The surface this nanobody covers is a largely hydrophobic patch, built from helices, strands and loops and dotted with polar groups. It belongs to a nuclear transport factor 2 family protein from Pseudomonadaceae.

Target sequence: MAHKPYEGAPAVNLILNTVLQVFEGFRYHRELASAEGRDVVLEFSASVGDRELKGIDLIRFDETGRIIEFEVMVRPMSGLQALGDEMKRRLAAYGGS

Starting nanobody: EVQLVESGGGLVQPGRSLTLSCAASGFTVSTAYMGWYRQAPGKQRELVAAILVSIIFYADSVKGRFTISRDNAKNSIYLQMNSLRPEDTALYYCAAEIMPFFYHTYWGQGTQVTVSS

Modelled complex:
Amino acid sequence: MAHKPYEGAPAVNLILNTVLQVFEGFRYHRELASAEGRDVVLEFSASVGDRELKGIDLIRFDETGRIIEFEVMVRPMSGLQALGDEMKRRLAAYGGS
Amino acid sequence: EVQLVESGGGLVQPGRSLTLSCAASGFTVSTAYMGWYRQAPGKQRELVAAILVSIIFYADSVKGRFTISRDNAKNSIYLQMNSLRPEDTALYYCAAEIMPFFYHTYWGQGTQVTVSS
């Protein structure tokens, strides 16, 4: 699946679970793929509080179905900033120090 | 909070069929990269089938015999395994990577499939 699959630490799980709580209404709504299906773009939308954001996932698969390239692009900056601010707030509350 | 629970494994004769199920909780399967892996004794874990939105992958060794599917209402994926062979004997795992920003592979406990006369 991922080209760097060795992530399983509690900190990684906290970050992922936090993103799931922060994003509201996450959905994919457009898919573009190369002819062989190895290069894929998934367009998504979500909200953080009252800020809407949109983005794309750029994904490349190898012949065995592993993701070997993965890049996310997000707009607008105010939506990205809202995500970053809320992530920081929630993770600081967990960390304590 | 993210959990994957496989079921449906068992002992079957060659040429028979079996359906594996994976129930997910803590995330929505419709926006995740979901897959089935298998590991036979002494072998490395290998991807068998995977689904992301409308994109489906199969390992060459199972193409035409296995079908992955997703039921969003039940938040589950399935693996229909037809024409089973002894070499399909393995521990089968459900796996998930939750998109879009980070990926980390979550694994189920595995369900054993044994194909033997």

Numbering runs sequentially along each chain, not by an antibody scheme. Every structure and every verdict on binding here is computed, not measured. Each round edits the incumbent, the best design so far, and edits carry forward only when the variant ranks better.

## Round 1: V53L+F57M+Y103L

V53L+F57M+Y103L ranks worse than the starting design. The binder's Leu53 keeps valine's target partners, Met57 trades target Gly65 for Phe61, and Leu103 finds target Leu16. Elsewhere, binder Ile55 leaves target Glu31 and binder His104 loses its hydrogen bond to target Asn13. No single edit can be blamed.

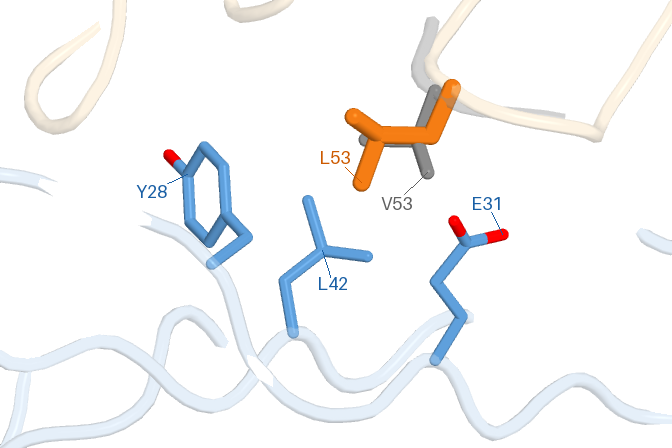
V53L, with the old side chain gray, the new one orange and target Tyr28, Glu31 and Leu42 blue. Each close-up shows one of several predicted models, with close polar atoms joined by dashes; the discussion ignores those that don't recur across predictions.

## Round 2: L52D+F102R

Computed binding drops sharply with L52D+F102R, and the variant has no reliable pose. Binder Leu52 normally rests on target Leu42, a poor neighbour for a charged aspartate. Binder Phe102 has no steady contact to lose, though arginine may also be unwelcome near so greasy a surface.

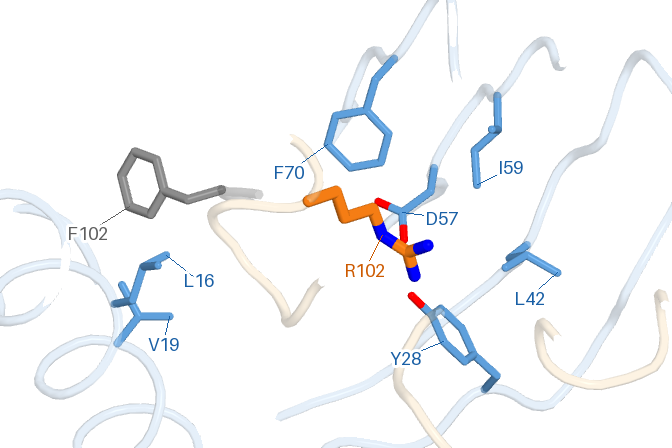
F102R overlaid on the incumbent's pose, near target Asp57, Ile59 and Phe70.

## Round 3: F57N+F102L+Y103L

F57N+F102L+Y103L is a better predicted binder and becomes the incumbent. Two CDR3 aromatics without steady contacts give way to leucines that engage the target: Leu102 on Ile67 and Phe70, Leu103 on Leu16. Binder Asn57 stays against target Gly65, and binder Arg45 gains a backbone hydrogen bond to target Arg66. The added hydrophobic packing plausibly outweighs losses at target Leu42 and Asn13.

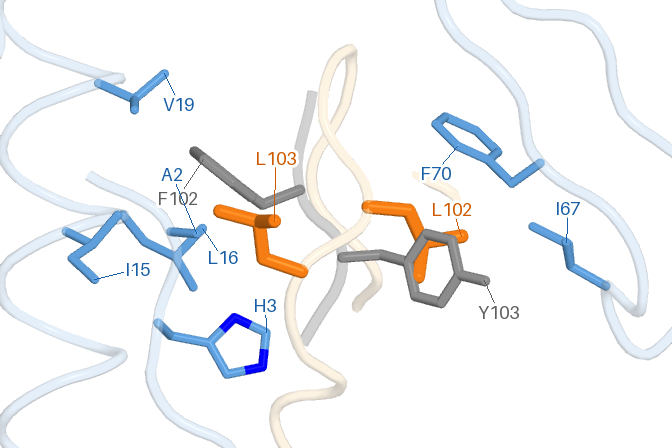
F102L+Y103L with target Leu16, Val19, Ile67 and Phe70.

## Round 4: V53H+E97K

V53H+E97K is expected to be a much weaker binder, with no dependable placement. In the incumbent, Val53 lies against target Tyr28 and Glu97 only grazes target Ile67. These contacts cannot tell us whether the histidine or the charge reversal is responsible.

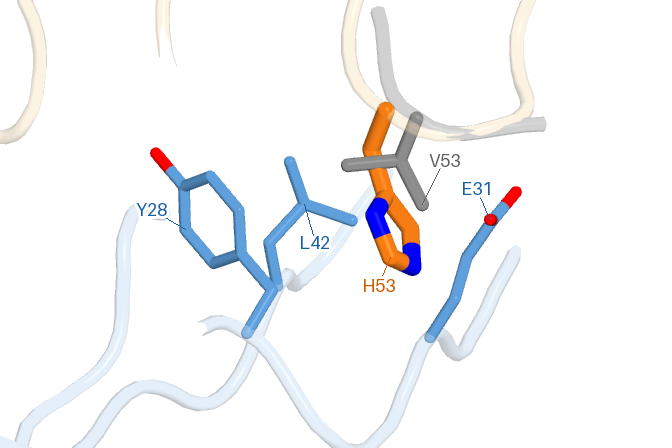
V53H beside target Tyr28, Glu31 and Leu42.

## Round 5: M99G+H104E

M99G+H104E ranks about the same, so the incumbent stays. Binder Met99 nestles among target Phe26, Tyr28 and Phe70, whereas glycine makes only glancing contact. Binder position 104 gives up packing on target Val12 and just brushes Asn13. The contacts do not explain why so much lost packing is tolerated.

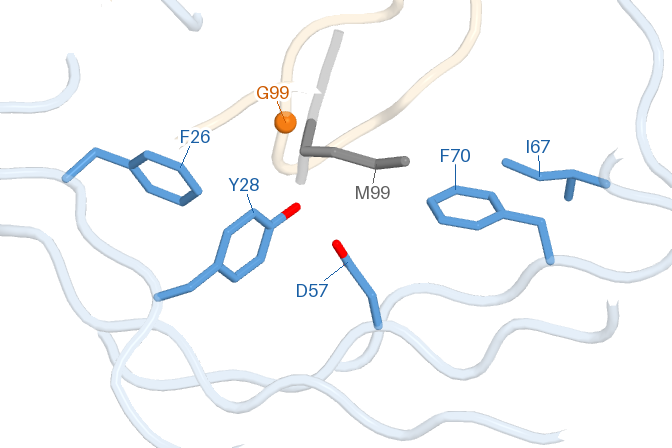
M99G with target Phe26, Tyr28 and Phe70.

## Round 6: Y33G+P100S

Y33G+P100S is predicted to impair binding severely, leaving no trustworthy pose. Binder Tyr33 normally covers target Phe61 and Ile67 and hydrogen-bonds to the Gly65 backbone. Binder Pro100 sits among target Phe23, Phe26 and Phe44. Deleting one ring and swapping the other for polar serine probably weakens both patches.

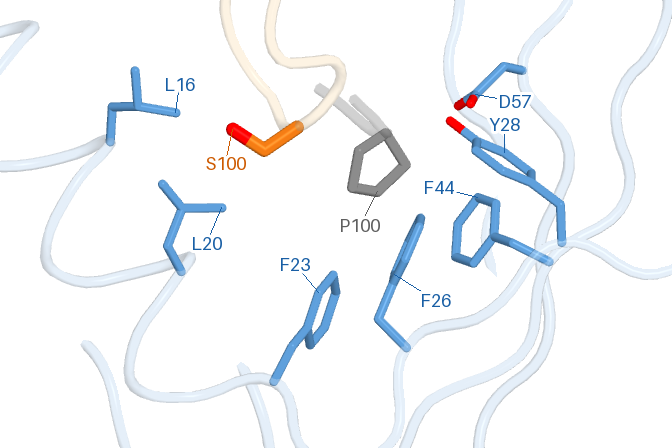
P100S among target Phe23, Phe26 and Phe44.

## Round 7: V53Q+E97Q

With V53Q+E97Q, computed binding goes up, and both edits carry forward. The binder's longer Gln53 reaches target Leu42 as well as Tyr28. Binder Gln97 skims target Ile67 as glutamate does, but without the charge. Either the extra reach or the neutralization could be helping.

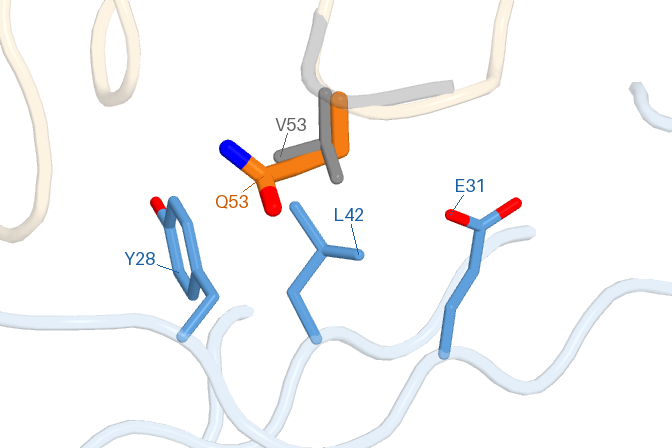
V53Q with target Tyr28, Glu31 and Leu42.

## Round 8: Q53Y+F101Y+L103W

Q53Y+F101Y+L103W ranks far worse and cannot be placed with confidence. All three edits add bulk. Binder Phe101 ordinarily meets target Val19, Phe23, Val72 and Leu83, a nonpolar pocket where a tyrosine hydroxyl might lack a partner, though the other edits may contribute.

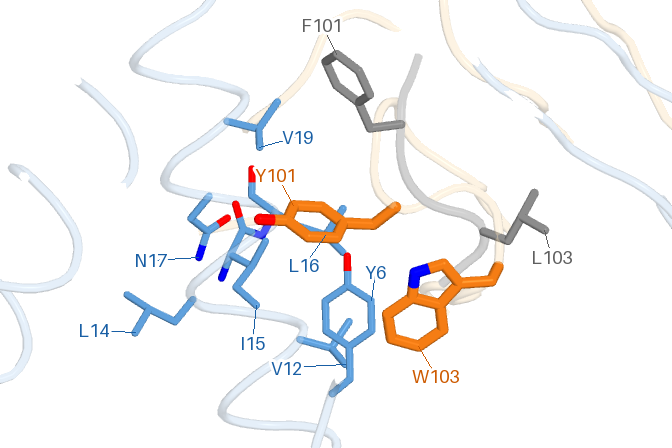
F101Y+L103W overlaid on the incumbent's pose, near target Val12, Leu16 and Val19.

## Round 9: N57R+L102V+L103I

N57R+L102V+L103I is a poorer predicted binder. Binder Arg57 leaves target Gly65 for Phe61 and a hydrogen bond to the Gly37 backbone. Binder Val102 and Ile103 engage target Phe70 and Leu16, respectively, more than this incumbent's leucines do. However, binder Arg45 and Leu47 both let go of target Arg66, which may outweigh those gains.

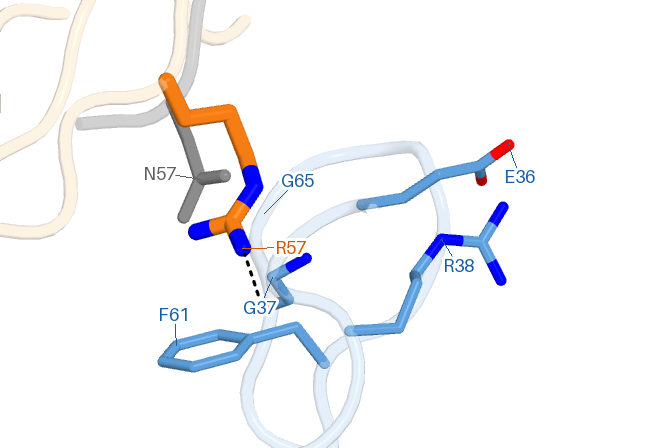
N57R near target Gly37, Phe61 and Gly65.

## Round 10: M99D+P100L+L103Q

Computed binding falls steeply with M99D+P100L+L103Q. The pose shifts: binder Asp99 leaves its aromatic partners for target Leu20, and binder Leu100 abandons target Phe23, Phe26 and Phe44 for Phe70, which binder Gln103 barely reaches. A new charge and the loss of proline's rigidity may together unseat CDR3.

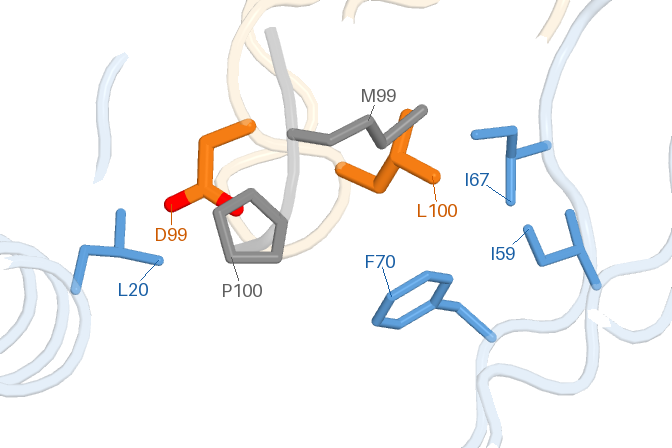
P100L+M99D near target Leu20 and Phe70, with the old binder overlaid on the new pose.

## Round 11: L52W+F101Y

L52W+F101Y is a far poorer predicted binder, with no convincing pose. Tryptophan may crowd the spot where binder Leu52 meets target Leu42, and tyrosine again brings a hydroxyl to a nonpolar pocket. Suspicion of F101Y grows, but this pair does not isolate it.

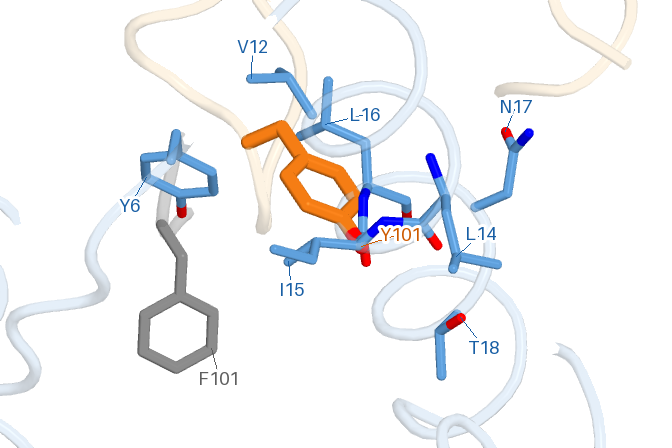
F101Y overlaid on the incumbent's pose, near target Val12, Ile15 and Leu16.

## Round 12: I55E

I55E alone is predicted to impair binding greatly. Binder position 55 still lies against target Glu31 and Val40, but now sets one negative charge beside another, so repulsion is the likely cause. The hydrogen bond from binder Tyr106 to target Asn13 also disappears.

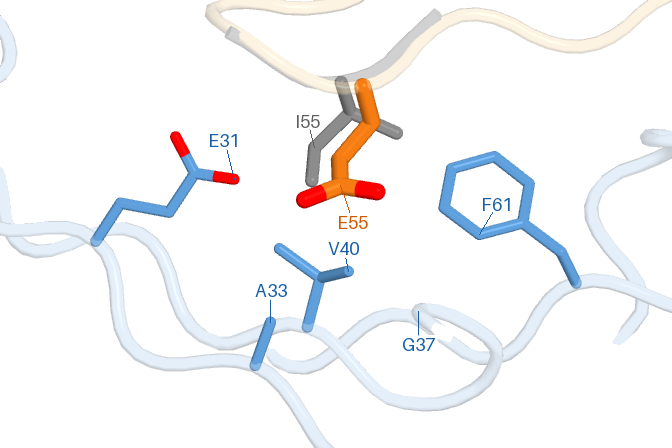
I55E with target Glu31, Val40 and Phe61.

## Round 13: N57G+M99I

N57G+M99I ranks worse. Binder Gly57 only brushes target Thr64 and Gly65, while binder Ile99 keeps target Phe26 but exchanges Tyr28 and Phe70 for Leu20 and Phe23. The pose shifts, separating binder Tyr33 from target Phe61 and binder Arg45 from target Arg66. New hydrogen bonds to the target's backbone apparently do not compensate.

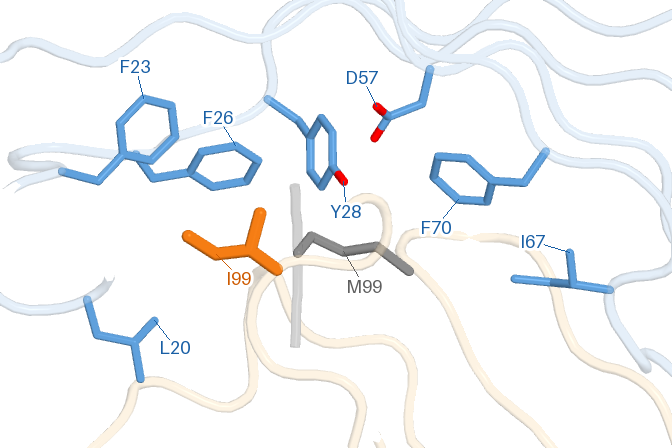
M99I with target Leu20, Phe23, Phe26 and Tyr28.

## Round 14: Y33A

Y33A is expected to be a far weaker binder, and no reliable pose emerges. Alanine can supply neither the ring that lies on target Phe61 and Ile67 nor the hydroxyl that bonds to the Gly65 backbone. This single edit marks binder Tyr33 as a likely anchor.

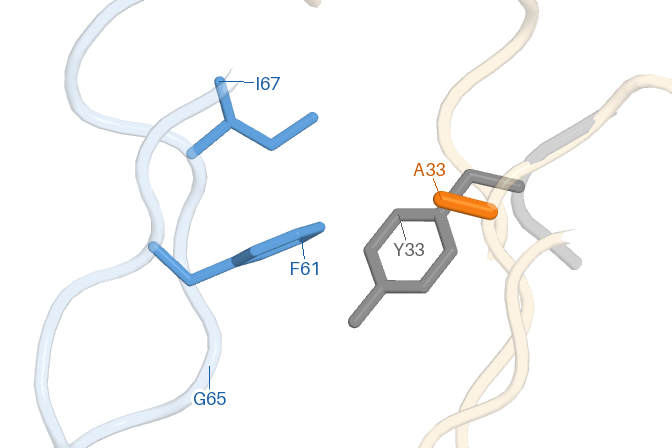
Y33A with target Phe61, Gly65 and Ile67.

## Round 15: Y106P

Y106P is predicted to improve binding and joins the incumbent. Tyrosine's hydrogen bond to target Asn13 and contact with Leu16 give way to proline on target Val12. Binder Val2, Phe27 and Leu103 gain target Leu16, Leu20 and Val19, respectively, although binder Phe101 loses Val19 and His104 loosens from Val12. Proline may help the nanobody settle along this helix.

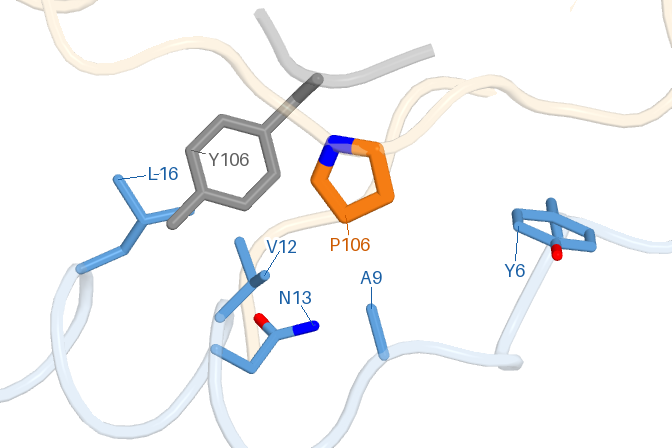
Y106P near target Val12, Asn13 and Leu16, with the old binder overlaid on the new pose.

## Round 16: H104E

H104E leaves computed binding essentially unchanged and is not kept. Histidine and glutamate alike only skim target Val12 and Leu16, suggesting a peripheral position. Binder Ile98 loses touch with target Leu20 at no evident cost.

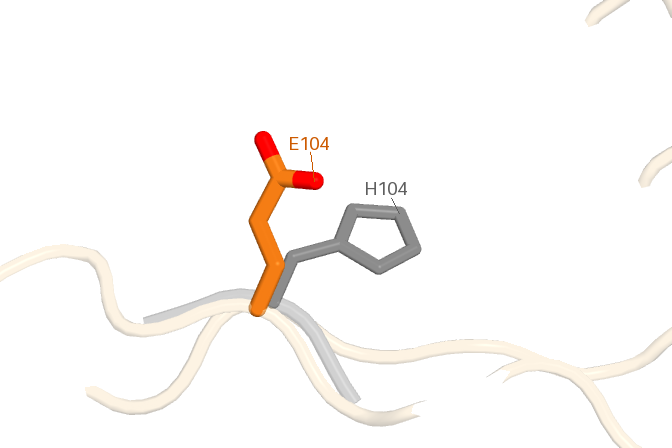
H104E, with no target residue close enough to draw.

## Round 17: N57K+L102F+P106Y

N57K+L102F+P106Y ranks much worse. In a shifted pose, binder Lys57 moves from target Gly65 to Gly37 and Phe61, and binder Phe102 adds target Ile59. Restored Tyr106 trades target Val12 for Leu16, while binder Val2 and Phe27 lose their helix contacts. Undoing the proline probably explains part of the drop.

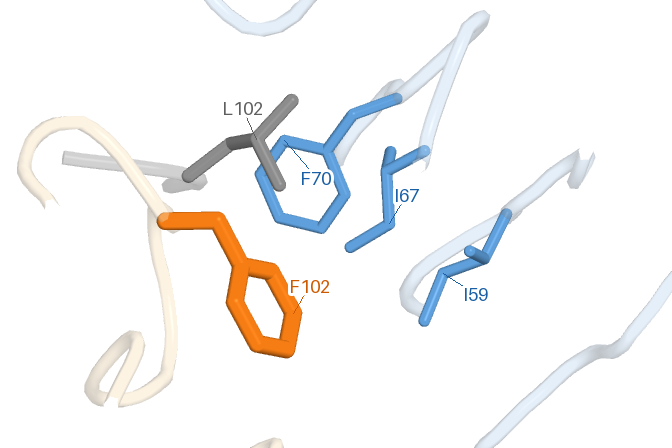
L102F with target Ile59, Ile67 and Phe70.

## Round 18: Q53W+N57S

Q53W+N57S ranks about level with the incumbent, which stays. Binder Trp53 meets the same target residues as glutamine, Tyr28 and Leu42, while Ser57 lightly touches target Thr64 and Gly65. Binder Ser54 loses a backbone hydrogen bond to target Glu31. Position 53 appears to have room for a large ring, without clear benefit.

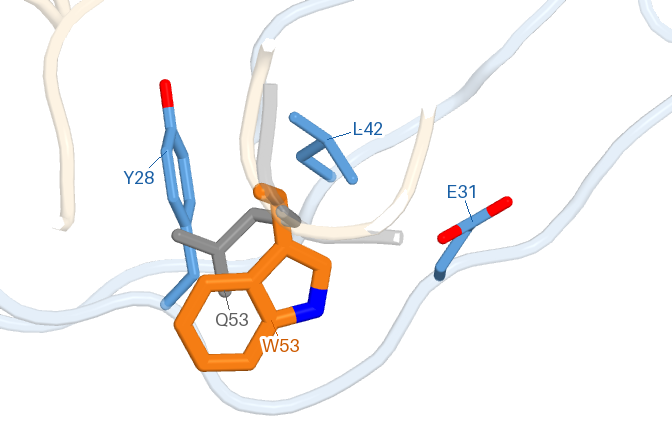
Q53W with target Tyr28, Glu31 and Leu42.

## What the target wants

The best design is the one from round 15, a far better predicted binder than the start, with a confidently modelled interface. It carries V53Q+F57N+E97Q+F102L+Y103L+Y106P.

Final sequence: EVQLVESGGGLVQPGRSLTLSCAASGFTVSTAYMGWYRQAPGKQRELVAAILQSIINYADSVKGRFTISRDNAKNSIYLQMNSLRPEDTALYYCAAQIMPFLLHTPWGQGTQVTVSS

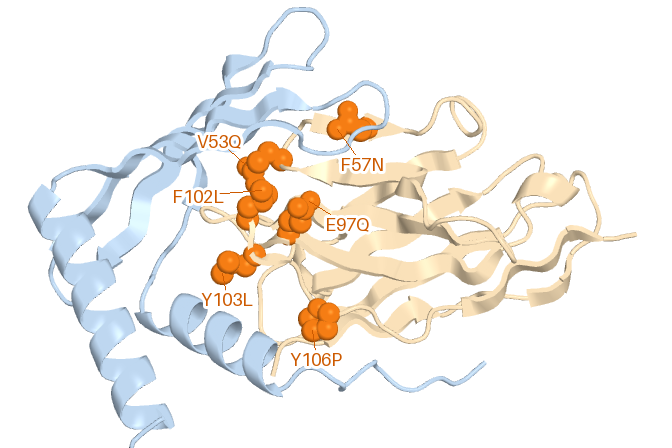
The final complex, with the target pale blue, the binder pale orange and side chains that differ from the start as orange spheres.

The predictions favor a hydrophobic CDR3: Pro100 among target Phe23, Phe26 and Phe44, Phe101 against target Phe23, Val72 and Leu83, leucines at 102 and 103, and Pro106 on target Val12. Elsewhere on the binder, they favor aromatic Tyr33 by target Gly65, aliphatic Leu52 and Ile55 on the target's strands, and neutral amides at 53, 57 and 97. Single edits support Tyr33, Ile55 and Pro106, while the other preferences are inferred from combinations. Binder position 104 tolerates glutamate, and 99 can lose its side chain alongside that edit.

The clearest things to avoid are trimming binder Tyr33 and placing an acid at 55, beside target Glu31. More tentatively, the predictions disfavor replacing Pro100, adding a hydroxyl at 101, and putting long, flexible side chains at 57, which reach toward target Phe61 and appear only in variants that rank worse.